User: A tryptophan on one of the target's helices lies among methionine, phenylalanine and leucine side chains. What is this protein, and how does the binder meet it?

Expert: It is a HEPN-associated N-terminal domain-containing protein from Enterobacteriaceae, possibly just one domain, and the binder is a 69-residue minibinder. None of these binders has been made or assayed, so all structures and outcomes are computed.

User: These are the sequences.

Target: MNVEESEQRWVCACCIGEEFLRHKVEKEGRIQTCDYCDEIHTCFSLEEVCDLTEKAIEAHFYRTDTEPNDMEYASLRHIDGYKWFREGENVVQLIEDLLQSRRALADDIQQLLEYRHSDFDSDVMGLETEFARESCYAERKQISTGRLDSMWINFVTSLKTESRFINNCQRHDV

Starting binder: SPLSEEEKMAQYEVAKKNFQLMVDAAPELAQEIYEENRGNGVFITMEQAQEIVQEYLDVGQKLLDDFLN

Backbone model:
Amino acid sequence: MNVEESEQRWVCACCIGEEFLRHKVEKEGRIQTCDYCDEIHTCFSLEEVCDLTEKAIEAHFYRTDTEPNDMEYASLRHIDGYKWFREGENVVQLIEDLLQSRRALADDIQQLLEYRHSDFDSDVMGLETEFARESCYAERKQISTGRLDSMWINFVTSLKTESRFINNCQRHDV
Amino acid sequence: SPLSEEEKMAQYEVAKKNFQLMVDAAPELAQEIYEENRGNGVFITMEQAQEIVQEYLDVGQKLLDDFLN
């Protein structure tokens, strides 16, 4: 699928198995013919799903290294039977898992994301870019804020304010 | 349901007390965040831990101020 065709493709709620995103599509989408199941349902555009997927990956995952680090190189040279494998999940498989969707949708999203992140200098240098077909992603470690969160809940509960503070504090990652 | 002025002030005083507990604990909270995350393999600096706590305090102060207005 080329990138310009993606701007006019539709993805229905039924093709998205991830419950939060499915519900969001059901509530906020438009009635269209879905390009992935050919049914008429409430849909987001492929571009909208791609945007949400990009944000989710950037928030929770990082692209892993393409080559061993110094310690892993030392292991390759000095430990019999040691084999290096790239950490993480392939980007297409990751997208499929995140959306709980068909592979065809994940493939289209990967192609769009790779296109968005391509640049001439990386191509000339032979450098892998974000969302490249062969790239792999691992989960970011979240910063734990245990007792702070508990005290925060006690505070905001005592204000009895409606939900406007749920999104006021950012999740923190390394 | 709208709160009476007396009920609103009582709520405010409880919230202010709970917020003050966070303010008073801020150095300890930052240290706890730093230590807990290092124990989990997440290597943040003490400055980063302090910034996280300060963000909660800044948002909380605004919520408290807005409650009266």
């Amino acid at each position: 699928m080329n990138v310009e065709e993606s701007e006019q493709r539709w993805v229905c709620a039924c093709c998205i198995g991830e419950e939060f995103l499915r519900h969001k599509v059901e509530k906020e989408g438009r009635i269209q013919t879905c390009d992935y199941c050919d049914e008429i349902h409430t849909c987001f555009s492929l571009e909208e799903v791609c945007d949400l997927t990009e944000k989710a990956i950037e928030a929770h995952f990082y692209r892993t290294d393409t080559e061993p680090n110094d310690m892993e190189y030392a292991s390759l040279r000095h430990i019999d039977g040691y084999k290096w494998f790239r950490e993480g999940e392939n980007v297409v498989q990751l997208i499929e898992d995140l959306l709980q969707s068909r592979r065809a949708l994940a493939d289209d999203i990967q192609q769009l994301l790779e296109y968005r992140h391509s640049d001439f200098d990386s191509d000339v240098m032979g450098l892998e870019t974000e969302f490249a077909r062969e790239s792999c992603y691992a989960e970011r470690k979240q910063i734990s804020t245990g007792r702070l969160d508990s005290m925060w809940i006690n505070f905001v509960t005592s204000l009895k304010t409606e939900s406007r503070f749920i999104n006021n504090c950012q999740r923190h990652d390394v | 349901s709208p709160l009476s002025e007396e009920e609103k002030m009582a709520q405010y005083e409880v919230a202010k007390k709970n917020f003050q507990l966070m303010v008073d604990a801020a150095p300890e909270l930052a240290q706890e965040i730093y230590e807990e995350n290092r124990g989990n393999g997440v290597f943040i600096t003490m400055e980063q831990a302090q910034e996280i706590v300060q963000e909660y305090l800044d948002v909380g102060q605004k919520l408290l101020d807005d409650f009266l207005n």

Where do they touch?

Expert: The tryptophan is the target's Trp152, flanked by Leu148, Met151, Phe155 and Leu159. Two binder helices cover this nonpolar stripe, and their connecting loop lies near the target's Lys141 to Ser144. Each design is compared with the incumbent, the best so far.

User: My colleague thinks A25E binds more poorly than the starting design. Is that true?

Expert: No, predicted binding is comparable. Ala25, in the binder's first helix, rests on the target's Met151. Glutamate instead forms a salt bridge with the target's Arg147, while the binder's Glu28 loses its own. One bridge seems simply to replace another, and the incumbent stays.

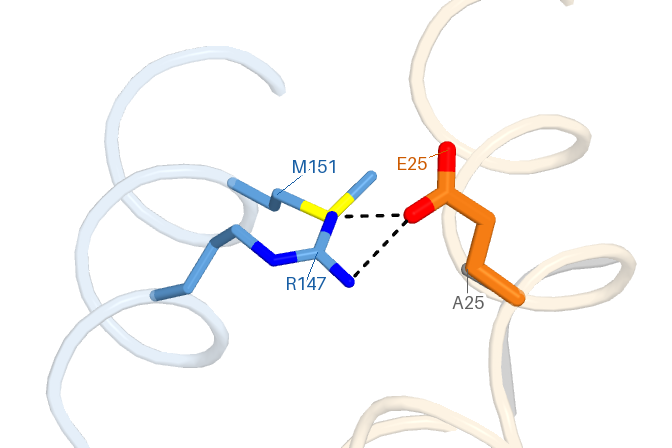
A25E beside the target's Arg147 and Met151, with the old side chain gray, the new one orange and target residues blue. Dashes in these pictures mark polar contacts in a single prediction; only those that persist from model to model count as bonds in the text.

User: Would M22K be a gain or a loss?

Expert: A large predicted loss. The binder's Met22, in the first helix, lies against the target's Met151 and Trp152. With lysine, no reliable complex emerges, probably because burying a charge there costs water contacts that these side chains cannot replace.

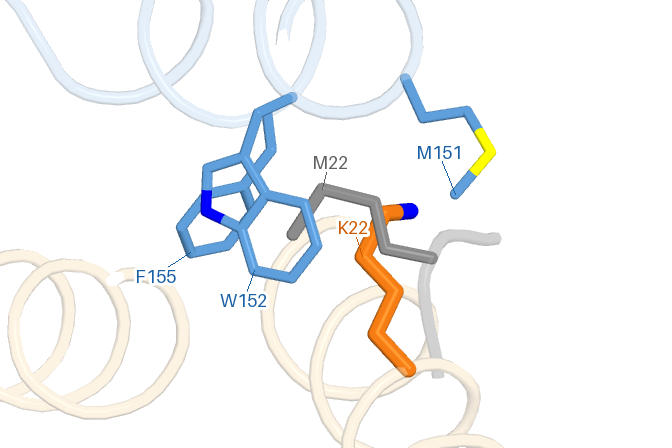
M22K with the target's Met151, Trp152 and Phe155.

User: Does A15L/I44M/E55G/G60L bind more tightly than the incumbent?

Expert: No, predicted binding is far weaker. The binder's Ala15 fits against the target's Phe155, Ser158 and Leu159, and Gly60 grazes Trp152 and Phe155. Binder Ile44 touches target Ile143, and binder Glu55 hydrogen-bonds to target His172. The variant has no convincing placement. The leucines may crowd the interface, or the new glycine loosen the second helix, but these effects cannot be separated.

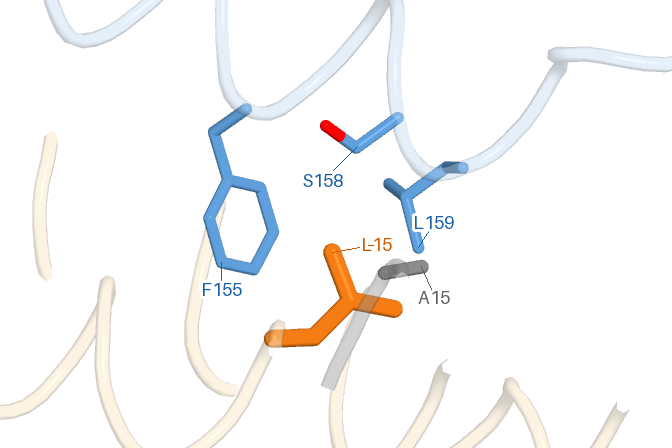
A15L with the target's Phe155, Ser158 and Leu159.

User: Is my colleague right that V53I weakens binding?

Expert: No, the prediction is about level. Either side chain at this second-helix position only brushes the target's Leu148, so the extra methyl group appears to add little. Valine stays.

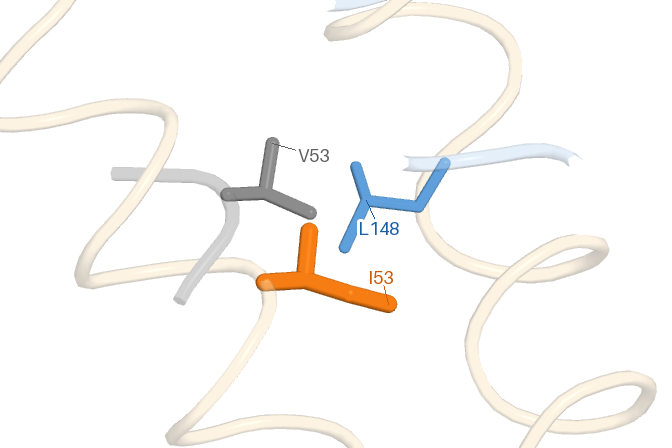
V53I near the target's Leu148.

User: Is E28R/N37Q/V42L/F67Y a gain or a loss?

Expert: A predicted loss. In the incumbent, Glu28 pairs with the target's Arg147, Asn37 hydrogen-bonds to the backbone of its Ser144, Val42 touches its Lys141 and Val174, and Phe67 meets its Leu159. The variant's position is uncertain. Arginine facing arginine could be repulsive, though no mutation is isolated.

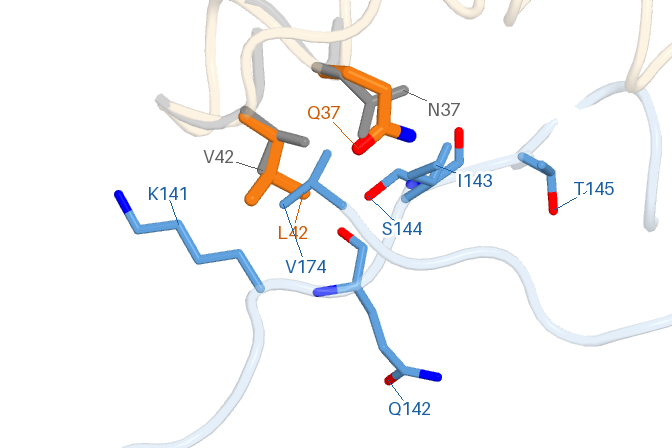
N37Q and V42L laid onto the earlier pose, with the target's Lys141 to Thr145 and Val174.

User: Does V14S/E36T/V53F/Y56F tighten binding?

Expert: No, it is predicted to be much weaker. The binder's Val14 and Val53 hardly reach the target, and Glu36 touches the target's Ser144. Binder Tyr56 lies against target Leu148, Trp152 and Cys169 and hydrogen-bonds to Asp149. Phenylalanine cannot make that bond, one possible reason among several why no dependable pose appears.

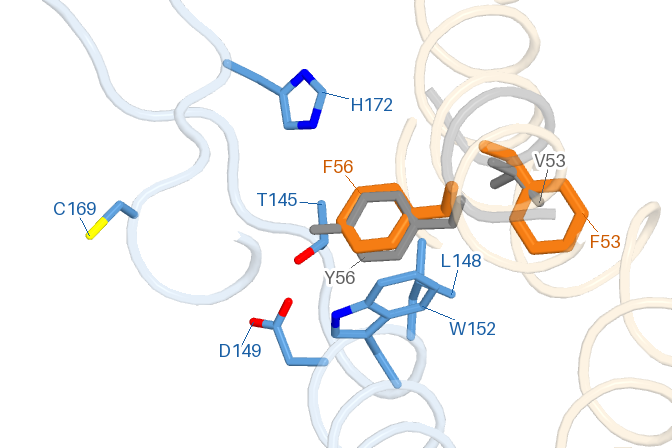
Y56F and V53F with target residues including Leu148, Asp149 and Trp152.

User: My colleague expects M22D to bind more poorly. Does it?

Expert: Yes, far more poorly in the prediction. Aspartate replaces the methionine covering the target's Met151 and Trp152, and no credible complex remains. Both charges fare badly here, suggesting that this patch needs a nonpolar partner.

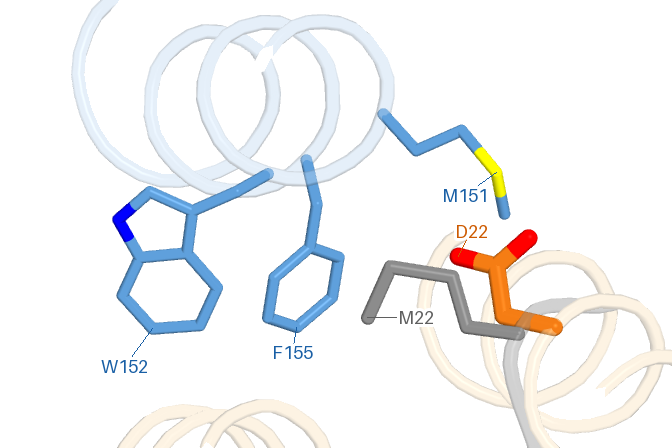
M22D with the target's Met151, Trp152 and Phe155.

User: Would E32Q/E36D/G60N/F67M gain or lose?

Expert: It loses heavily in the prediction. The binder gives up Glu32's charge, which pairs with the target's Arg147, and gains a polar side chain at Gly60, close to the target's Trp152 and Phe155. Its residues touching target Ser144 and Leu159 change too. Without a trustworthy pose, the cause stays open.

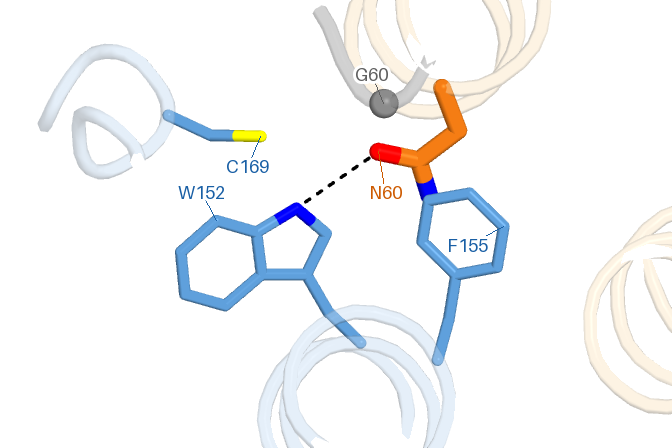
G60N with the target's Trp152, Phe155 and Cys169.

User: Does F67D bind more tightly?

Expert: No, predicted binding is essentially unchanged. Near the end of the binder's second helix, aspartate touches the target's Leu159 just as phenylalanine does. This contact is probably exposed enough to tolerate charge. Phe67 stays.

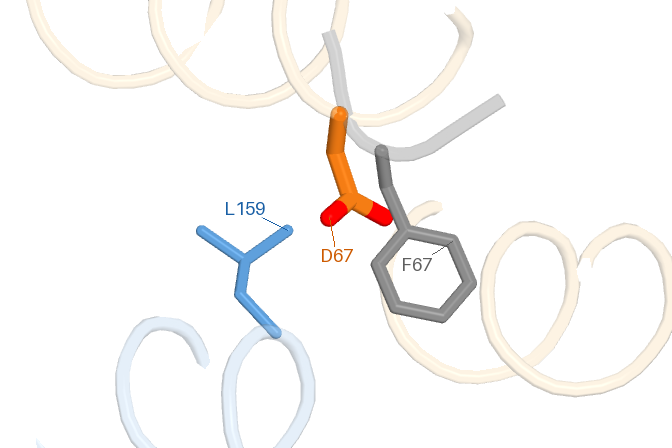
F67D beside the target's Leu159.

User: Is V14N a poorer binder, as my colleague believes?

Expert: No, it is expected to bind comparably. Valine and asparagine both just skim the target's Ser158, suggesting a peripheral position on the first helix. The binder's Tyr56 adds a contact with the target's Gln170, without evident benefit, and the incumbent stands.

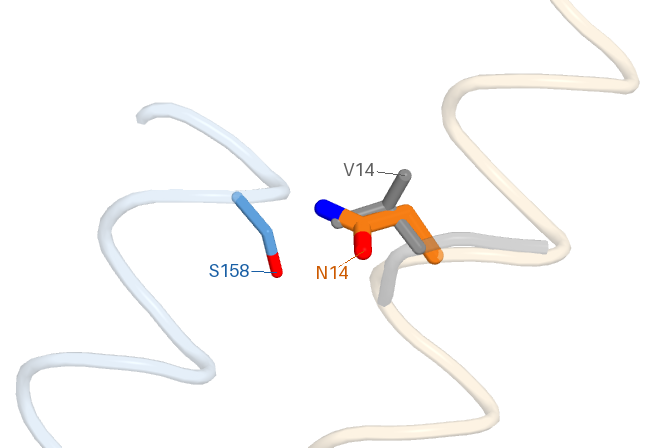
V14N near the target's Ser158.

User: Is F19Y a gain or a loss?

Expert: Neither, by prediction. Both rings rest on the target's Phe155 from the binder's first helix, and the added hydroxyl finds no target partner. The starting design remains the incumbent.

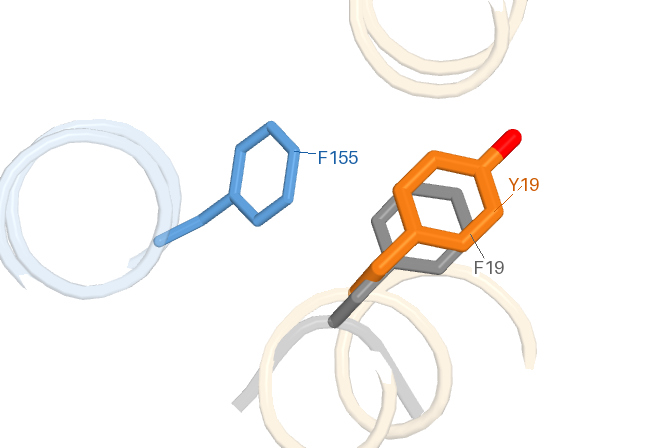
F19Y beside the target's Phe155.

User: Does A15G/M22L/N37V/E55K bind more tightly?

Expert: Yes, much more tightly in the prediction, and this becomes the incumbent with all four mutations. The binder's Leu22 keeps methionine's contacts with the target's Met151 and Trp152 and adds Phe155. Gly15 only grazes the surface that alanine touches, and Lys55 has no lasting contact in place of glutamate's hydrogen bond to the target's His172.

The pose also shifts. Binder position 37 leaves the target's Ile143 and Ser144 and, as valine, meets its His60, Phe61 and Glu139. The binder's Tyr34 reaches the target's His60 and Glu35 pairs with its Lys141, while binder Ile33 loses target Thr145 and Leu148. Engaging a second patch plausibly helps, but no single mutation can take the credit.

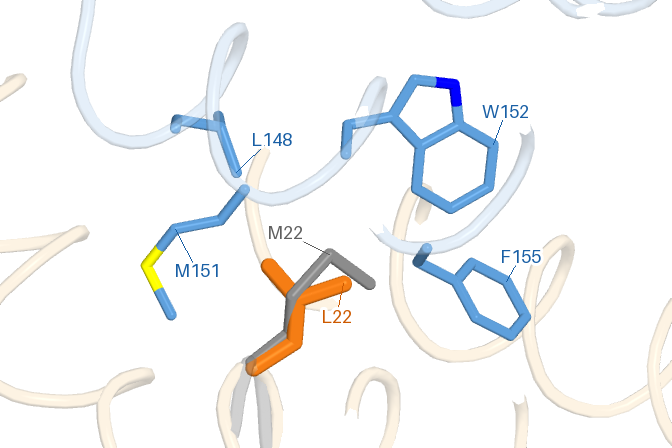
M22L with the target's Leu148, Met151, Trp152 and Phe155, the old binder laid onto the new pose.

User: My colleague thinks N40W falls below this incumbent. Is that so?

Expert: Yes, far below in predicted binding. Asn40, in the binder's loop, lies just within reach of the target's Glu18 and Phe20. Tryptophan instead meets the target's Val174, and the pose moves. The binder gains hydrogen bonds to target Thr145 and Asn154, but loses those to Ser158 and Leu159, along with the His60 contact of its own Tyr34. The bulky ring may be incompatible with the loop's placement.

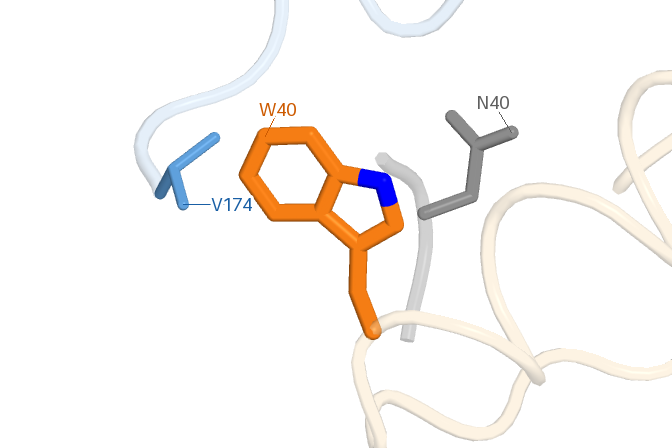
N40W with the target's Val174, the old binder laid onto the new pose.

User: Would L22Y/L29T/V42S/Y56I be a gain or a loss?

Expert: A large predicted loss. The binder's Leu22, Leu29 and Tyr56 together cover the target's stripe from Arg147 to Phe155, while Val42 now sits on the target's Ala56, His60 and Leu98. The variant finds no reliable pose. Changing shape or polarity at both patches probably spoils the fit, though individual contributions are unknown.

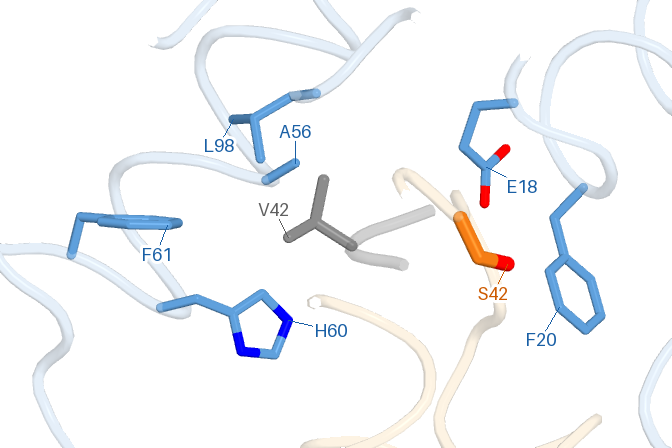
V42S laid onto the earlier pose, with target residues including Ala56, His60 and Leu98.

User: Does L29E bind more tightly?

Expert: No, computed binding is far weaker. Leu29, in the binder's first helix, nestles against the target's Arg147, Leu148 and Met151. Glutamate yields no convincing complex despite the nearby arginine, presumably because it puts charge against the two nonpolar residues.

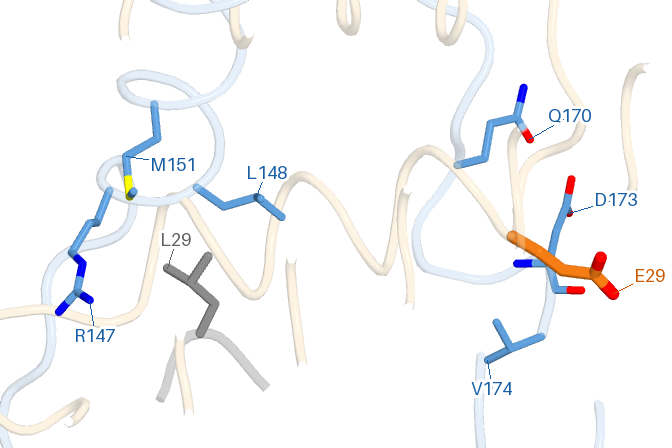
L29E laid onto the earlier pose, with target residues including Arg147, Leu148 and Met151.

User: Is my colleague correct that I52V binds more poorly?

Expert: No, it is predicted to bind more strongly, and it becomes the incumbent. Ile52, in the binder's second helix, has no persistent target contact in the shifted pose, and valine only brushes the target's Leu148. Elsewhere, the binder's Val42 and Phe43 gain backbone hydrogen bonds to the target's Glu18. The smaller side chain may let the loop settle, but its own contacts do not explain the gain.

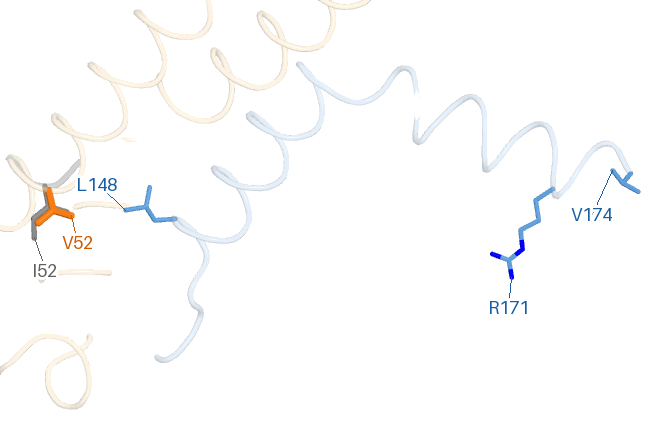
I52V with the target's Leu148, Arg171 and Val174.

User: Is L29Y a gain or a loss?

Expert: A predicted loss. Of leucine's target partners, Arg147, Leu148 and Met151, tyrosine keeps only Leu148. The binder's Glu32 loses its salt bridge to the target's Arg147, and Ala25 loses the target's Met151, while binder Glu35 trades packing on target Lys141 for Gln142. Alongside L29E, this suggests that both shape and nonpolar character matter here.

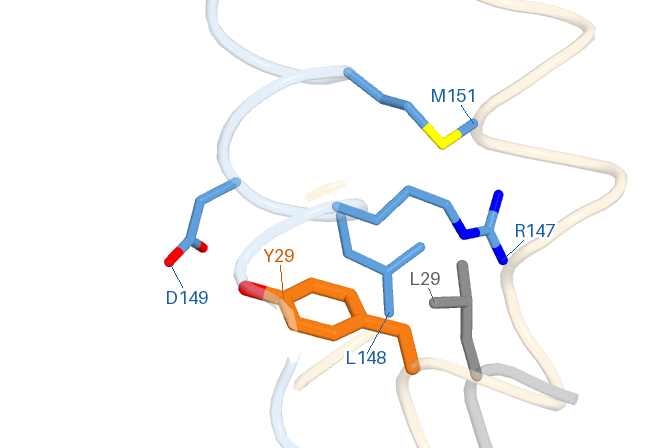
L29Y with the target's Arg147, Leu148, Asp149 and Met151.

User: Does F43K bind more tightly?

Expert: No, predicted binding is much weaker. From the binder's loop, Phe43 sits among the target's Glu18, Leu21, Leu52, Thr53, Ala56 and Leu99. Lysine gives no dependable pose, likely because a flexible, charged chain suits this largely nonpolar pocket poorly.

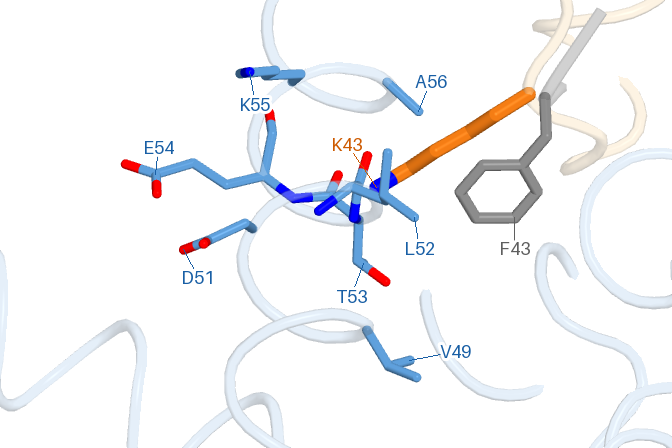
F43K laid onto the earlier pose, with target residues including Leu52, Thr53 and Ala56.

User: Which design is best overall?

Expert: A15G/M22L/N37V/I52V/E55K, which has a confidently modelled interface and is predicted to bind far better than the start.

Final binder: SPLSEEEKMAQYEVGKKNFQLLVDAAPELAQEIYEEVRGNGVFITMEQAQEVVQKYLDVGQKLLDDFLN

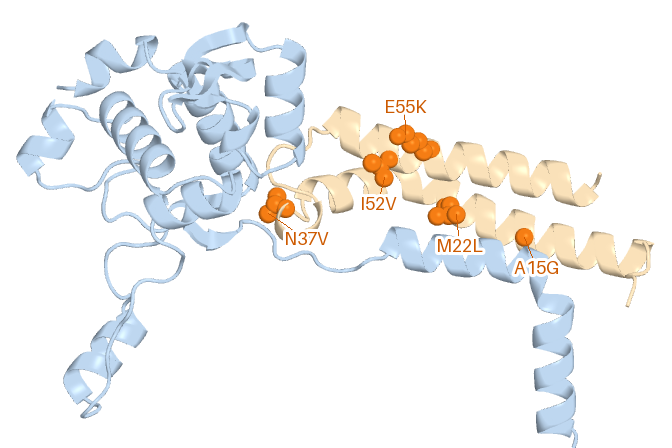
The final complex, with the target pale blue, the binder pale orange and side chains that differ from the start as orange spheres.

User: What does this target want from a binder?

Expert: The predictions favor nonpolar cover over two patches. On the target's stripe around Trp152, that means leucines at binder positions 22 and 29, supported by Phe19, Tyr56, Val59 and Leu63. On the second patch, it means the binder's Phe43 in the pocket by target Leu21 and Leu99, with binder Tyr34, Val37 and Val42 around target His60. Valine is favored over isoleucine at binder position 52.

Polar contacts border these patches, though their individual worth is untested. The binder's Glu28 and Glu32 pair with the target's Arg147, Glu35 with its Lys141, and Arg38 with its Glu89 and Glu139, while the loop backbone bonds to its Glu18.

Binder positions 14, 19, 25, 53 and 67 tolerate the single substitutions tried in the starting pose, without gain. The predictions disfavor either charge at binder position 22, glutamate or tyrosine at 29, tryptophan at 40 and lysine at 43.